Shaping a minibinder against an Actinomycetota protein

The starting design is a 74-residue minibinder that lays its first strand alongside a strand of its target, an unannotated protein from an Actinomycetota bacterium. All structures and changes in binding here are computed, with nothing measured in a laboratory.

Target: MFAGHIAKSYAPEIELVADVAGAPPSQLLLVNAALQTSPYKHYIAMVAAAINAAYGDQKADLTQVLTPEGLEFLKNMDTMCTSELGKAAAGLDFTKLQKADPSTVPAWNQLLKDNDPGTFTTPIPVPLLIIHGGNDEQIPVVSSALLFDQLCKIGQVEQRWVFAGQSHAGVIAPSFNSMMTWIGDRFAGKPMPDAIRPEGAVVQSCPSS

Starting design: GFDFEFVSFDSFELLAAKSEDGDEFVIFRFSGNVFKFKYFDPGFKKLIKEISKDGNIKKFKELAFSFDFDFFFS

Backbone model:
């Protein structure tokens, strides 16, 4: 979503036509709260590491939110796949990884807000499709419901597809053919909202008022 | 802003675009990897099929196409 938001200024040699975001992270304060009691709680540390990499140690000081044990966990994450990370995290008490909830640390609270696409003040300059599984165990489906509403209010041209019963990764297979047709319709210049109704999905469009 | 679908989660993004020559392509971003395909490229369908099986993300790191991530991130 951020890549689509800035693409015209940073890659003028390409003409962006559409942006499709699958299970997009947004509402990062809400996601952080949900992760605190989840089997995926190690993602809080991974998100912190990603923000630190982008902003540097002075703006995004990991020692404010992670313990020494949490910092050691991050050193190992580059050598692990998602399942290995989940097993390693299951063996650790998360209260030993996290020094402070990032939402309670002013600098980190602001970093979470600044990296939330729900804070956009101008729309992505192309049609957006959000795809989400109804039983997503990593990114709560309600986060993209809030994101979609926030973006509708700023005039984003968009649709949202929710596949009931699908997990975070599970949504890819049932959405693929419809997603490719939706993209083809953007290349063909067909108007939004798109007429496709994917099997097993609830299709959401922005309110007319 | 930072693109969390790309680094922290197994989220995905597709950017549909045209080249200066009018070629239609898709930039596929998944779990720290970036791939560029022509819209109808059979390799793209194969990649999505492998991702749908789950757990083989390591194989895709070796096949990653360079995309100027700093271009969109900074």
């Amino acid at each position: 979503m951020f890549a689509g938001h800035i693409a015209k200024s940073y890659a003028p040699e390409i003409e962006l036509v559409a942006d499709v975001a699958g299970a997009p992270p947004s509402q990062l304060l809400l996601v952080n709260a949900a992760l605190q009691t989840s089997p995926y709680k190690h993602y809080i540390a991974m998100v912190a590491a990603a923000i630190n990499a982008a902003y540097g140690d002075q703006k995004a000081d990991l020692t404010q939110v992670l313990t020494p044990e949490g910092l050691e966990f991050l050193k190992n994450m580059d050598t692990m796949c998602t399942s290995e990370l989940g097993k390693a995290a299951a063996g650790l008490d998360f209260t030993k990884l996290q020094k402070a909830d990032p939402s309670t640390v002013p600098a980190w609270n602001q970093l979470l807000k600044d990296n939330d696409p729900g804070t956009f003040t101008t729309p992505i300059p192309v049609p957006l499709l959000i795809i989400h599984g109804g039983n997503d165990e990593q990114i709560p489906v309600v986060s993209s419901a809030l994101l979609f509403d926030q973006l509708c209010k700023i005039g984003q041209v968009e649709q949202r597809w929710v596949f009931a019963g699908q997990s975070h990764a599970g949504v890819i297979a049932p959405s693929f053919n419809s997603m490719m047709t939706w993209i083809g319709d953007r290349f063909a210049g067909k108007p939004m909202p798109d007429a496709i109704r994917p099997e097993g999905a609830v299709v959401q469009s922005c309110p007319s008022s | 802003g930072f693109d969390f679908e790309f680094v922290s989660f197994d989220s995905f993004e597709l950017l549909a675009a045209k080249s200066e020559d009018g070629d239609e392509f898709v930039i596929f971003r998944f779990s720290g990897n970036v791939f560029k395909f022509k819209y109808f490229d059979p390799g793209f369908k194969k990649l999505i099929k492998e991702i749908s099986k789950d757990g083989n993300i390591k194989k895709f790191k070796e096949l990653a196409f360079s995309f100027d991530f700093d271009f969109f991130f900074s």

Binder residues 12 to 18 form the strand pairing. In the binder's first helix, Phe4 and Phe9 cover a hydrophobic patch around target Pro25 and Val47, while its second helix rests against target Phe176. Mutations are always in the binder, and target residues are identified as such.

What happens with p.Phe2Met, p.Lys45Met and p.Phe71Ile?

Prediction: The rank is about the same, so the starting design stays. Loop residue 2 trades target Ala54 for target Phe2, Met45 still meets target Phe176, and position 71 leaves target Tyr10, a contact that seems dispensable.

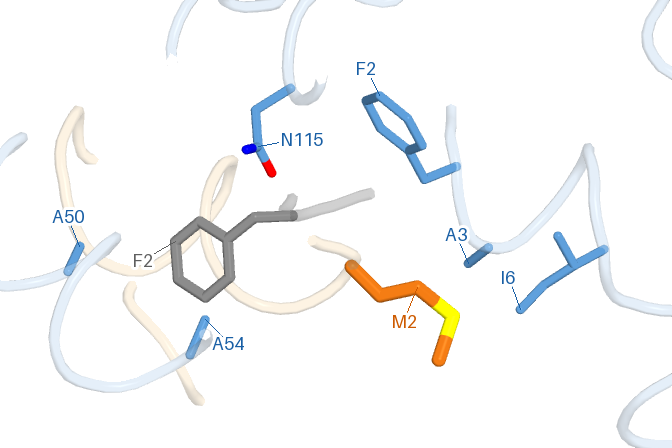
Here p.Phe2Met appears with target Phe2 and Ala54, the old side chain gray, the new orange and the target blue. In every panel, a dashed line is a polar contact in that particular model; a bond that most other predictions lack is treated as absent in the text.

How do p.Phe2Trp, p.Glu13Trp and p.Lys58His fare?

Prediction: The variant ranks far lower. Previously Phe2 touched target Ala54, Glu13 hydrogen-bonded to target Met1, and Lys58 had no lasting partner. The variant cannot be placed reliably, so contacts cannot identify the cause.

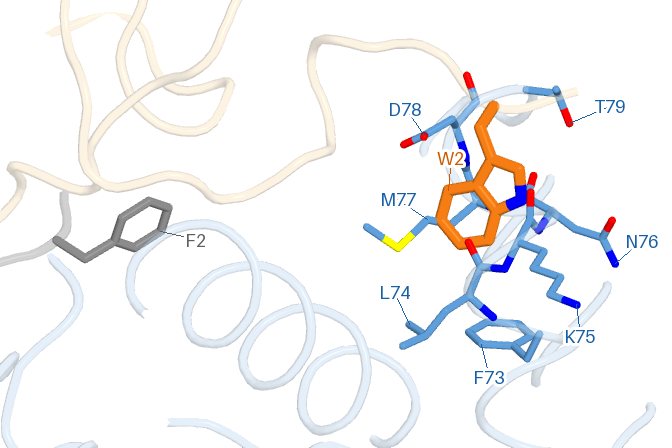
The p.Phe2Trp variant is overlaid on the earlier pose, with target Phe73 through Thr79.

What about p.Phe2Arg with the strand mutations p.Ala16Trp and p.Ala17Leu?

Prediction: Predicted binding is far weaker, with no trustworthy placement. Ala16 had bonded to the backbone of target Val17 and Ala18, and Ala17 touched target Ile14. Bulkier residues might obstruct pairing, but Arg2 could also be responsible.

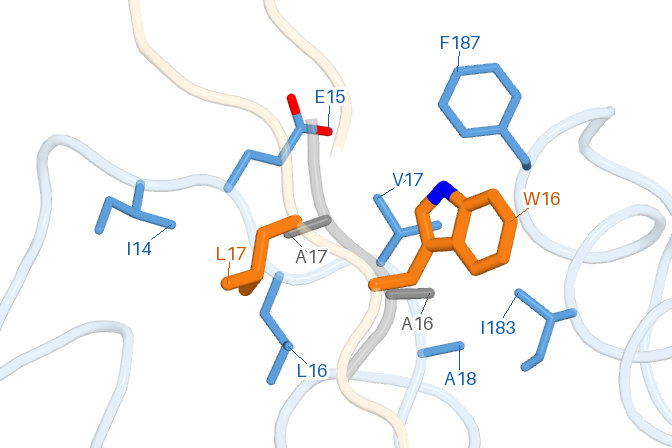
Mutations p.Ala16Trp and p.Ala17Leu appear with target Ile14, Val17 and Phe187.

What follows from p.Phe6Ser, p.Ser8Val and p.Leu14Ile?

Prediction: This ranks higher and becomes the best design so far. In the first helix, Ser8 touched only target Val47, whereas Val8 also reaches target Tyr43 and Met46, plausibly suiting that nonpolar surface. Neighboring Phe9 gains target Val31 and Leu35. Ile14 keeps its strand pairing but loses target Ile183, and position 6 remains unengaged. No mutation earns the credit alone.

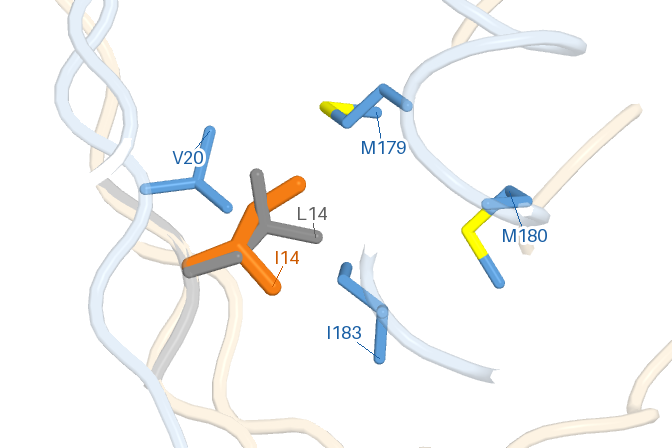
Mutation p.Leu14Ile is shown with target Val20, Met179 and Ile183.

Building on that design, what do p.Phe9Met and p.Lys18Arg do?

Prediction: They weaken predicted binding. The binder moves, and Met9 retains only target Pro25 from the ring's broad pocket. Arg18 adds a salt bridge to target Glu15, apparently too little to offset the lost aromatic packing.

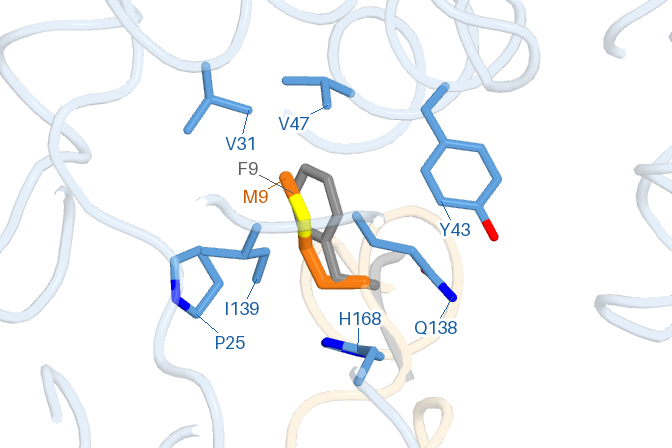
Target Pro25, Tyr43 and Ile139 accompany p.Phe9Met.

What is the result of p.Glu24Val and p.Phe72Ala?

Prediction: The rank hardly moves, and neither is kept. Second-strand residue 24 meets target Phe187 either way. Ala72 gives up a loop contact with target Ile14, suggesting that it contributes little.

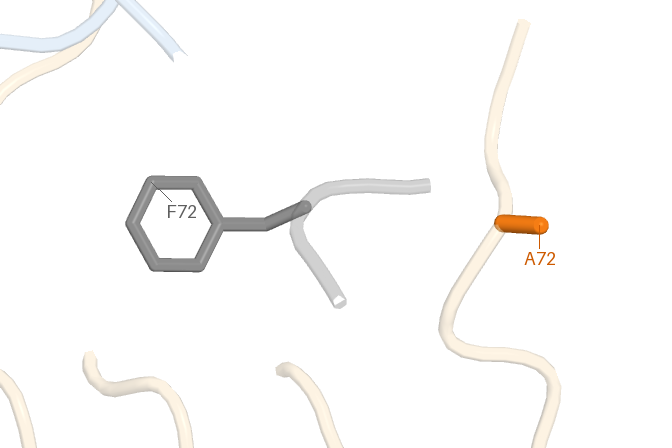
For p.Phe72Ala, the old binder is overlaid on the new pose, with no target residue near enough to draw.

Where do p.Ile14Asn and p.Ile51Trp lead?

Prediction: To a lower rank. Asn14 preserves the backbone bond to target Val20 but loses target Met179, while second-helix residue 51 still touches target Ile172. A polar amide probably suits this hydrophobic surface poorly, though tryptophan's bulk may contribute.

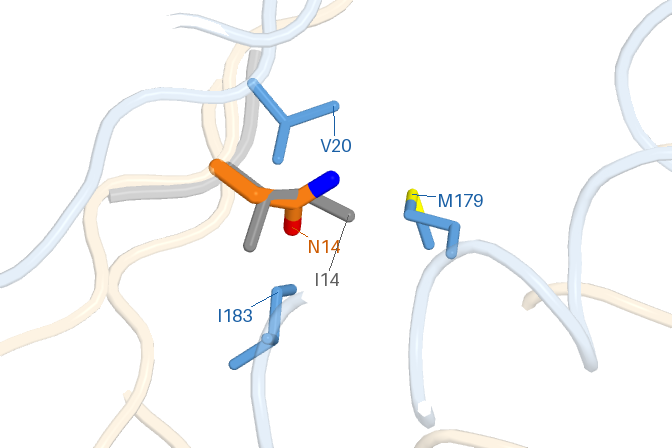
Mutation p.Ile14Asn appears with target Val20 and Met179.

What comes of pairing p.Phe4Gln with p.Phe12Trp?

Prediction: Predicted binding is weaker. Phe4 lay against target Leu28, Val47 and Asn115, whereas Gln4 only grazes target Ala50 and Ala53. Trp12 keeps its strand contacts and adds target Val20 and Ile131, making the lost helix ring the likelier cause.

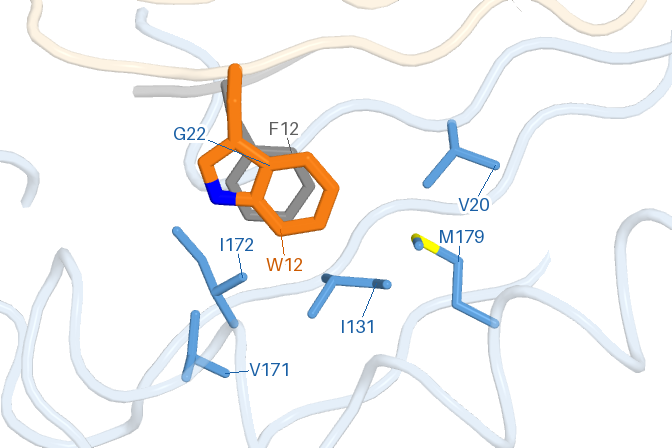
Target Gly22, Ile131 and Ile172 are drawn around p.Phe12Trp.

How does the design respond to p.Phe9Tyr, p.Phe12Ile and p.Ala16Leu?

Prediction: It ranks about level, and none is retained. Tyr9 holds much of its pocket but loses target Val31 and Leu35. Ile12 loses target Met179, while Leu16 gains packing that includes target Ile183 and Arg186. Strand pairing survives, and gains may balance losses.

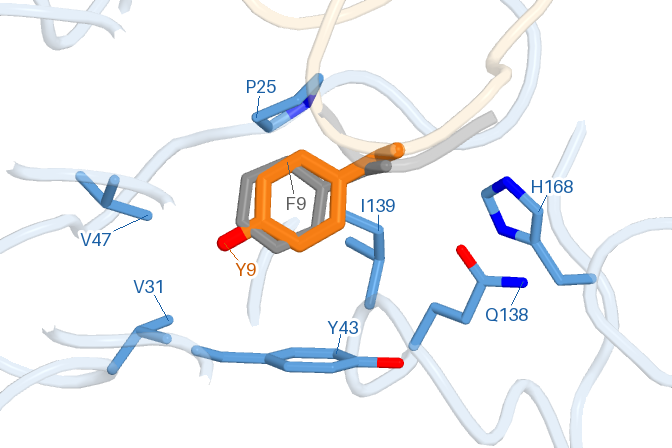
Mutation p.Phe9Tyr is shown with target Val31, Tyr43 and Ile139.

What is the effect of p.Phe12Tyr and p.Phe73Met?

Prediction: Predicted binding is essentially unchanged, so both are set aside. Tyr12 meets target Gly22, Ile172 and Met179 as phenylalanine did, suggesting room for its hydroxyl. Loop residue 73 has no regular partner in either form.

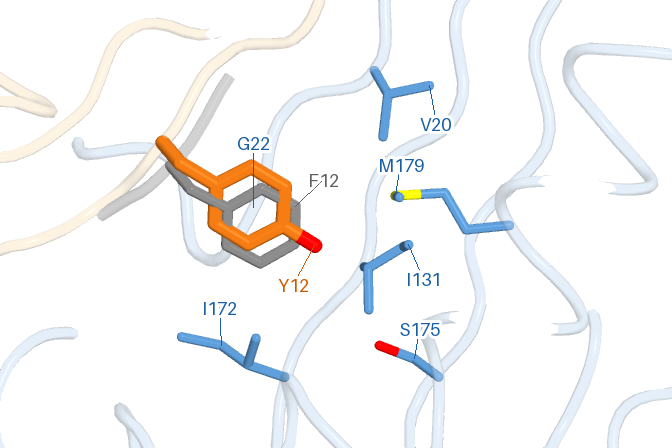
Target Gly22, Ile172 and Met179 accompany p.Phe12Tyr.

How do p.Phe4Leu and p.Phe12Asp turn out?

Prediction: The variant ranks lower, and the binder shifts. Leu4 exchanges the ring's site for target Met46, while Asp12 keeps its backbone bond but loses target Ile172 and Met179. The smaller helix residue, a charge facing nonpolar neighbors, or both may be responsible.

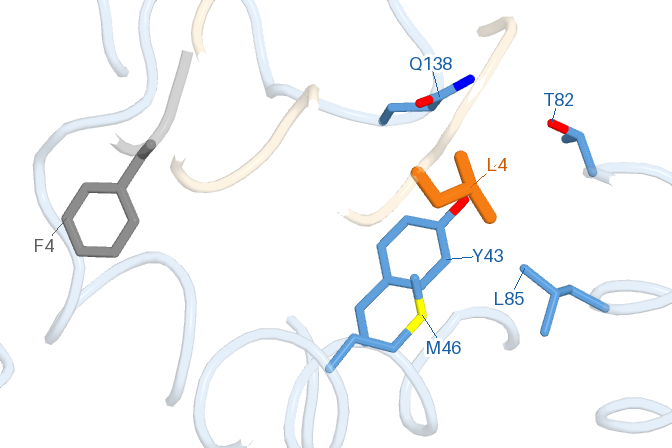
For p.Phe4Leu, the old binder is overlaid on the new pose, with target Tyr43 and Met46.

What if the mutations are p.Glu5Phe and p.Leu15Lys?

Prediction: Predicted binding is stronger, and both join the best design so far. Glu5 touched target Pro25 and hydrogen-bonded to target Met1. Phe5 instead nestles among target Pro25, Leu28, Val47, Ile51 and Asn115, taking over much of Phe4's site as the binder resettles. On the strand, Lys15 turns leucine's contact with target Asp19 into a salt bridge. Both ring burial and charge pairing could help, and this trial does not separate them.

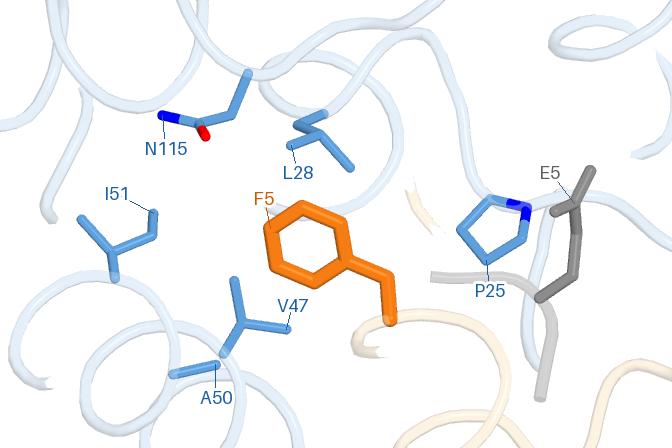
Target Pro25, Leu28 and Val47 surround p.Glu5Phe, with the old binder overlaid on the new pose.

What do p.Glu13Asp, p.Lys15Glu and p.Ala17Glu do along the pairing strand?

Prediction: The rank stays similar, and none is kept. Asp13 remains near target Asp19, and Glu15 replaces the salt bridge there with another like charge. Glu17 gains packing against target Ile14 and Leu16. The bridge therefore seems dispensable, unless new contacts compensate.

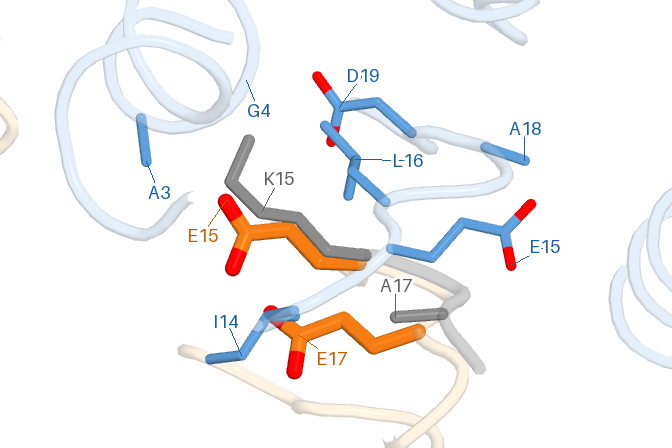
Mutations p.Lys15Glu and p.Ala17Glu appear with target Ile14, Leu16 and Asp19.

How about p.Phe5Leu, p.Asp10Lys and p.Asp68Glu?

Prediction: Predicted binding weakens. Leu5 no longer reaches target Ile51 or Asn115. In the loops, residue 10 only brushes target His168 before and after, and residue 68 stays unengaged. Lost packing or the reversed charge could matter.

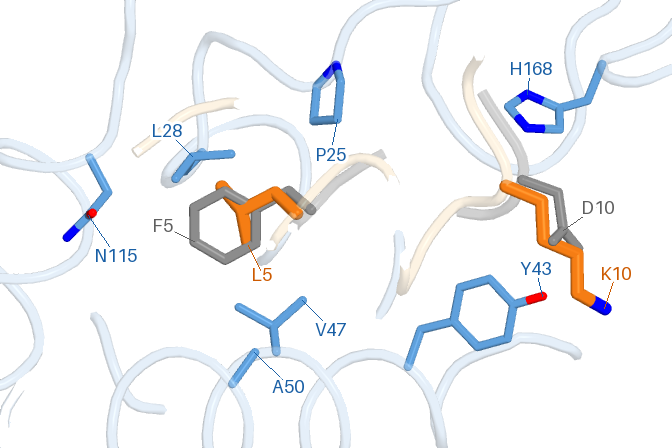
Target Pro25, Val47 and His168 accompany p.Phe5Leu and p.Asp10Lys.

Where do p.Asp10Lys, p.Phe12Tyr and p.Glu24Pro place the design?

Prediction: It ranks lower. Lys10 still skims target His168, Tyr12 loses target Ile131, and Pro24 keeps target Phe187. Proline may distort the second strand, where Val26 and Phe28 lose their contacts. Lys10 is also suspect, having now appeared in two setbacks, though its contacts offer no explanation.

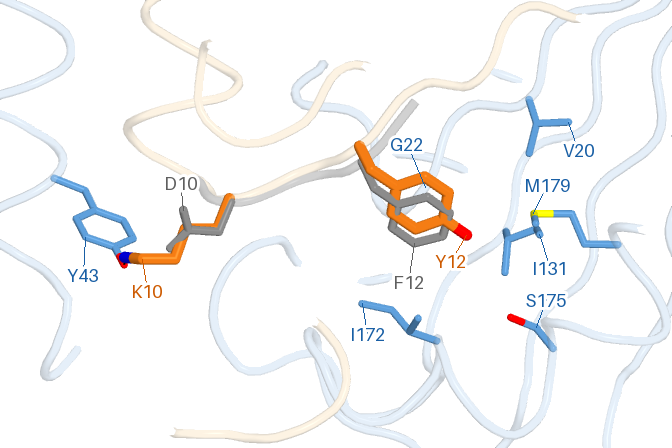
Mutations p.Phe12Tyr and p.Asp10Lys are shown with target Gly22, Ile131 and Ile172.

What do p.Phe2Leu, p.Ile57Phe and p.Phe67Trp bring?

Prediction: Predicted binding is much the same, and none is carried forward. Leu2 keeps target Pro117 and swaps target Asn115 for Phe120. Previously unengaged, third-helix residue 57 now grazes target Cys81 and Thr82, while loop residue 67 still lacks a partner.

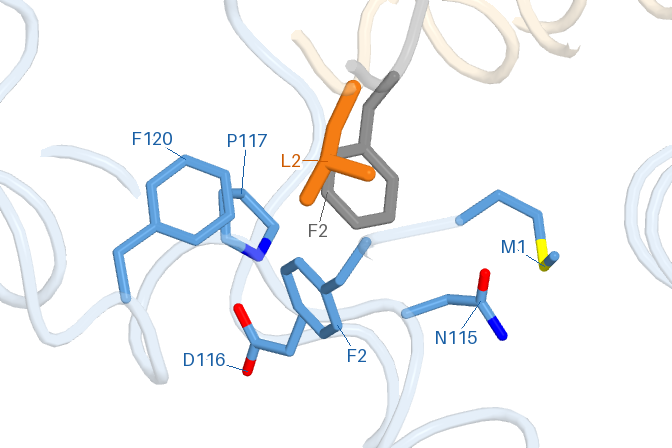
Target Asn115, Pro117 and Phe120 are drawn with p.Phe2Leu.

What happens with p.Phe5Leu and p.Asp70Phe?

Prediction: The rank is about equal, and neither is adopted. Leu5 again loses target Ile51 and Asn115, and loop residue 70 has no lasting contact either way. Leucine thus seems adequate at position 5, pointing more toward Lys10 in the earlier setback.

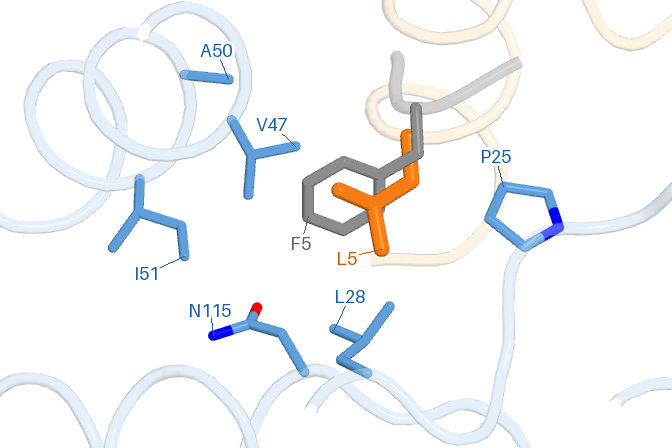
Mutation p.Phe5Leu appears with target Leu28, Val47 and Ile51.

The overall best design carries p.Glu5Phe, p.Phe6Ser, p.Ser8Val, p.Leu14Ile and p.Leu15Lys. It ranks far higher than the start, with a confidently predicted interface.

Final design: GFDFFSVVFDSFEIKAAKSEDGDEFVIFRFSGNVFKFKYFDPGFKKLIKEISKDGNIKKFKELAFSFDFDFFFS

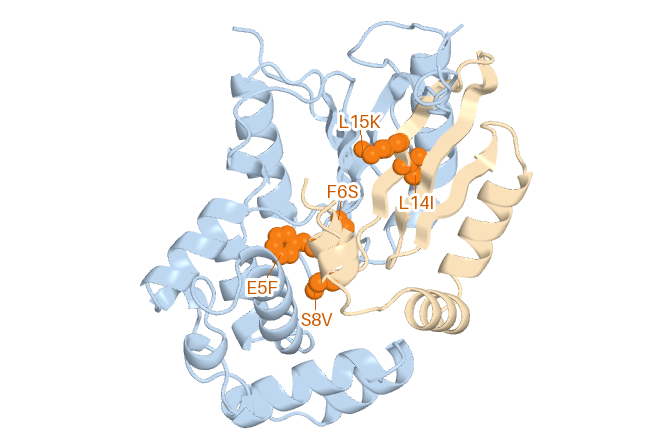
The final complex shows the target in pale blue, the binder in pale orange and the changed side chains as orange spheres.

For this target, the predictions favor a strand paired along target Glu15 to Gly22 and a helix covering the hydrophobic patch around target Pro25 and Val47. On the helix, they favor an aromatic ring at position 9, phenylalanine or leucine at 5, and probably phenylalanine at 4 and valine at 8. On the strand, large, mostly nonpolar residues at 12 and 14 suit target Ile172 and Met179, while the salt bridge at 15 appears optional. Tyr39 and the second helix cover the target helix from Ile172 to Phe187. Since mutations always came in groups, the cautions are inferences: avoid losing the rings at 4 and 9, placing aspartate at 12 or asparagine at 14, and introducing lysine at 10, proline at 24 or tryptophan at 13 or 16.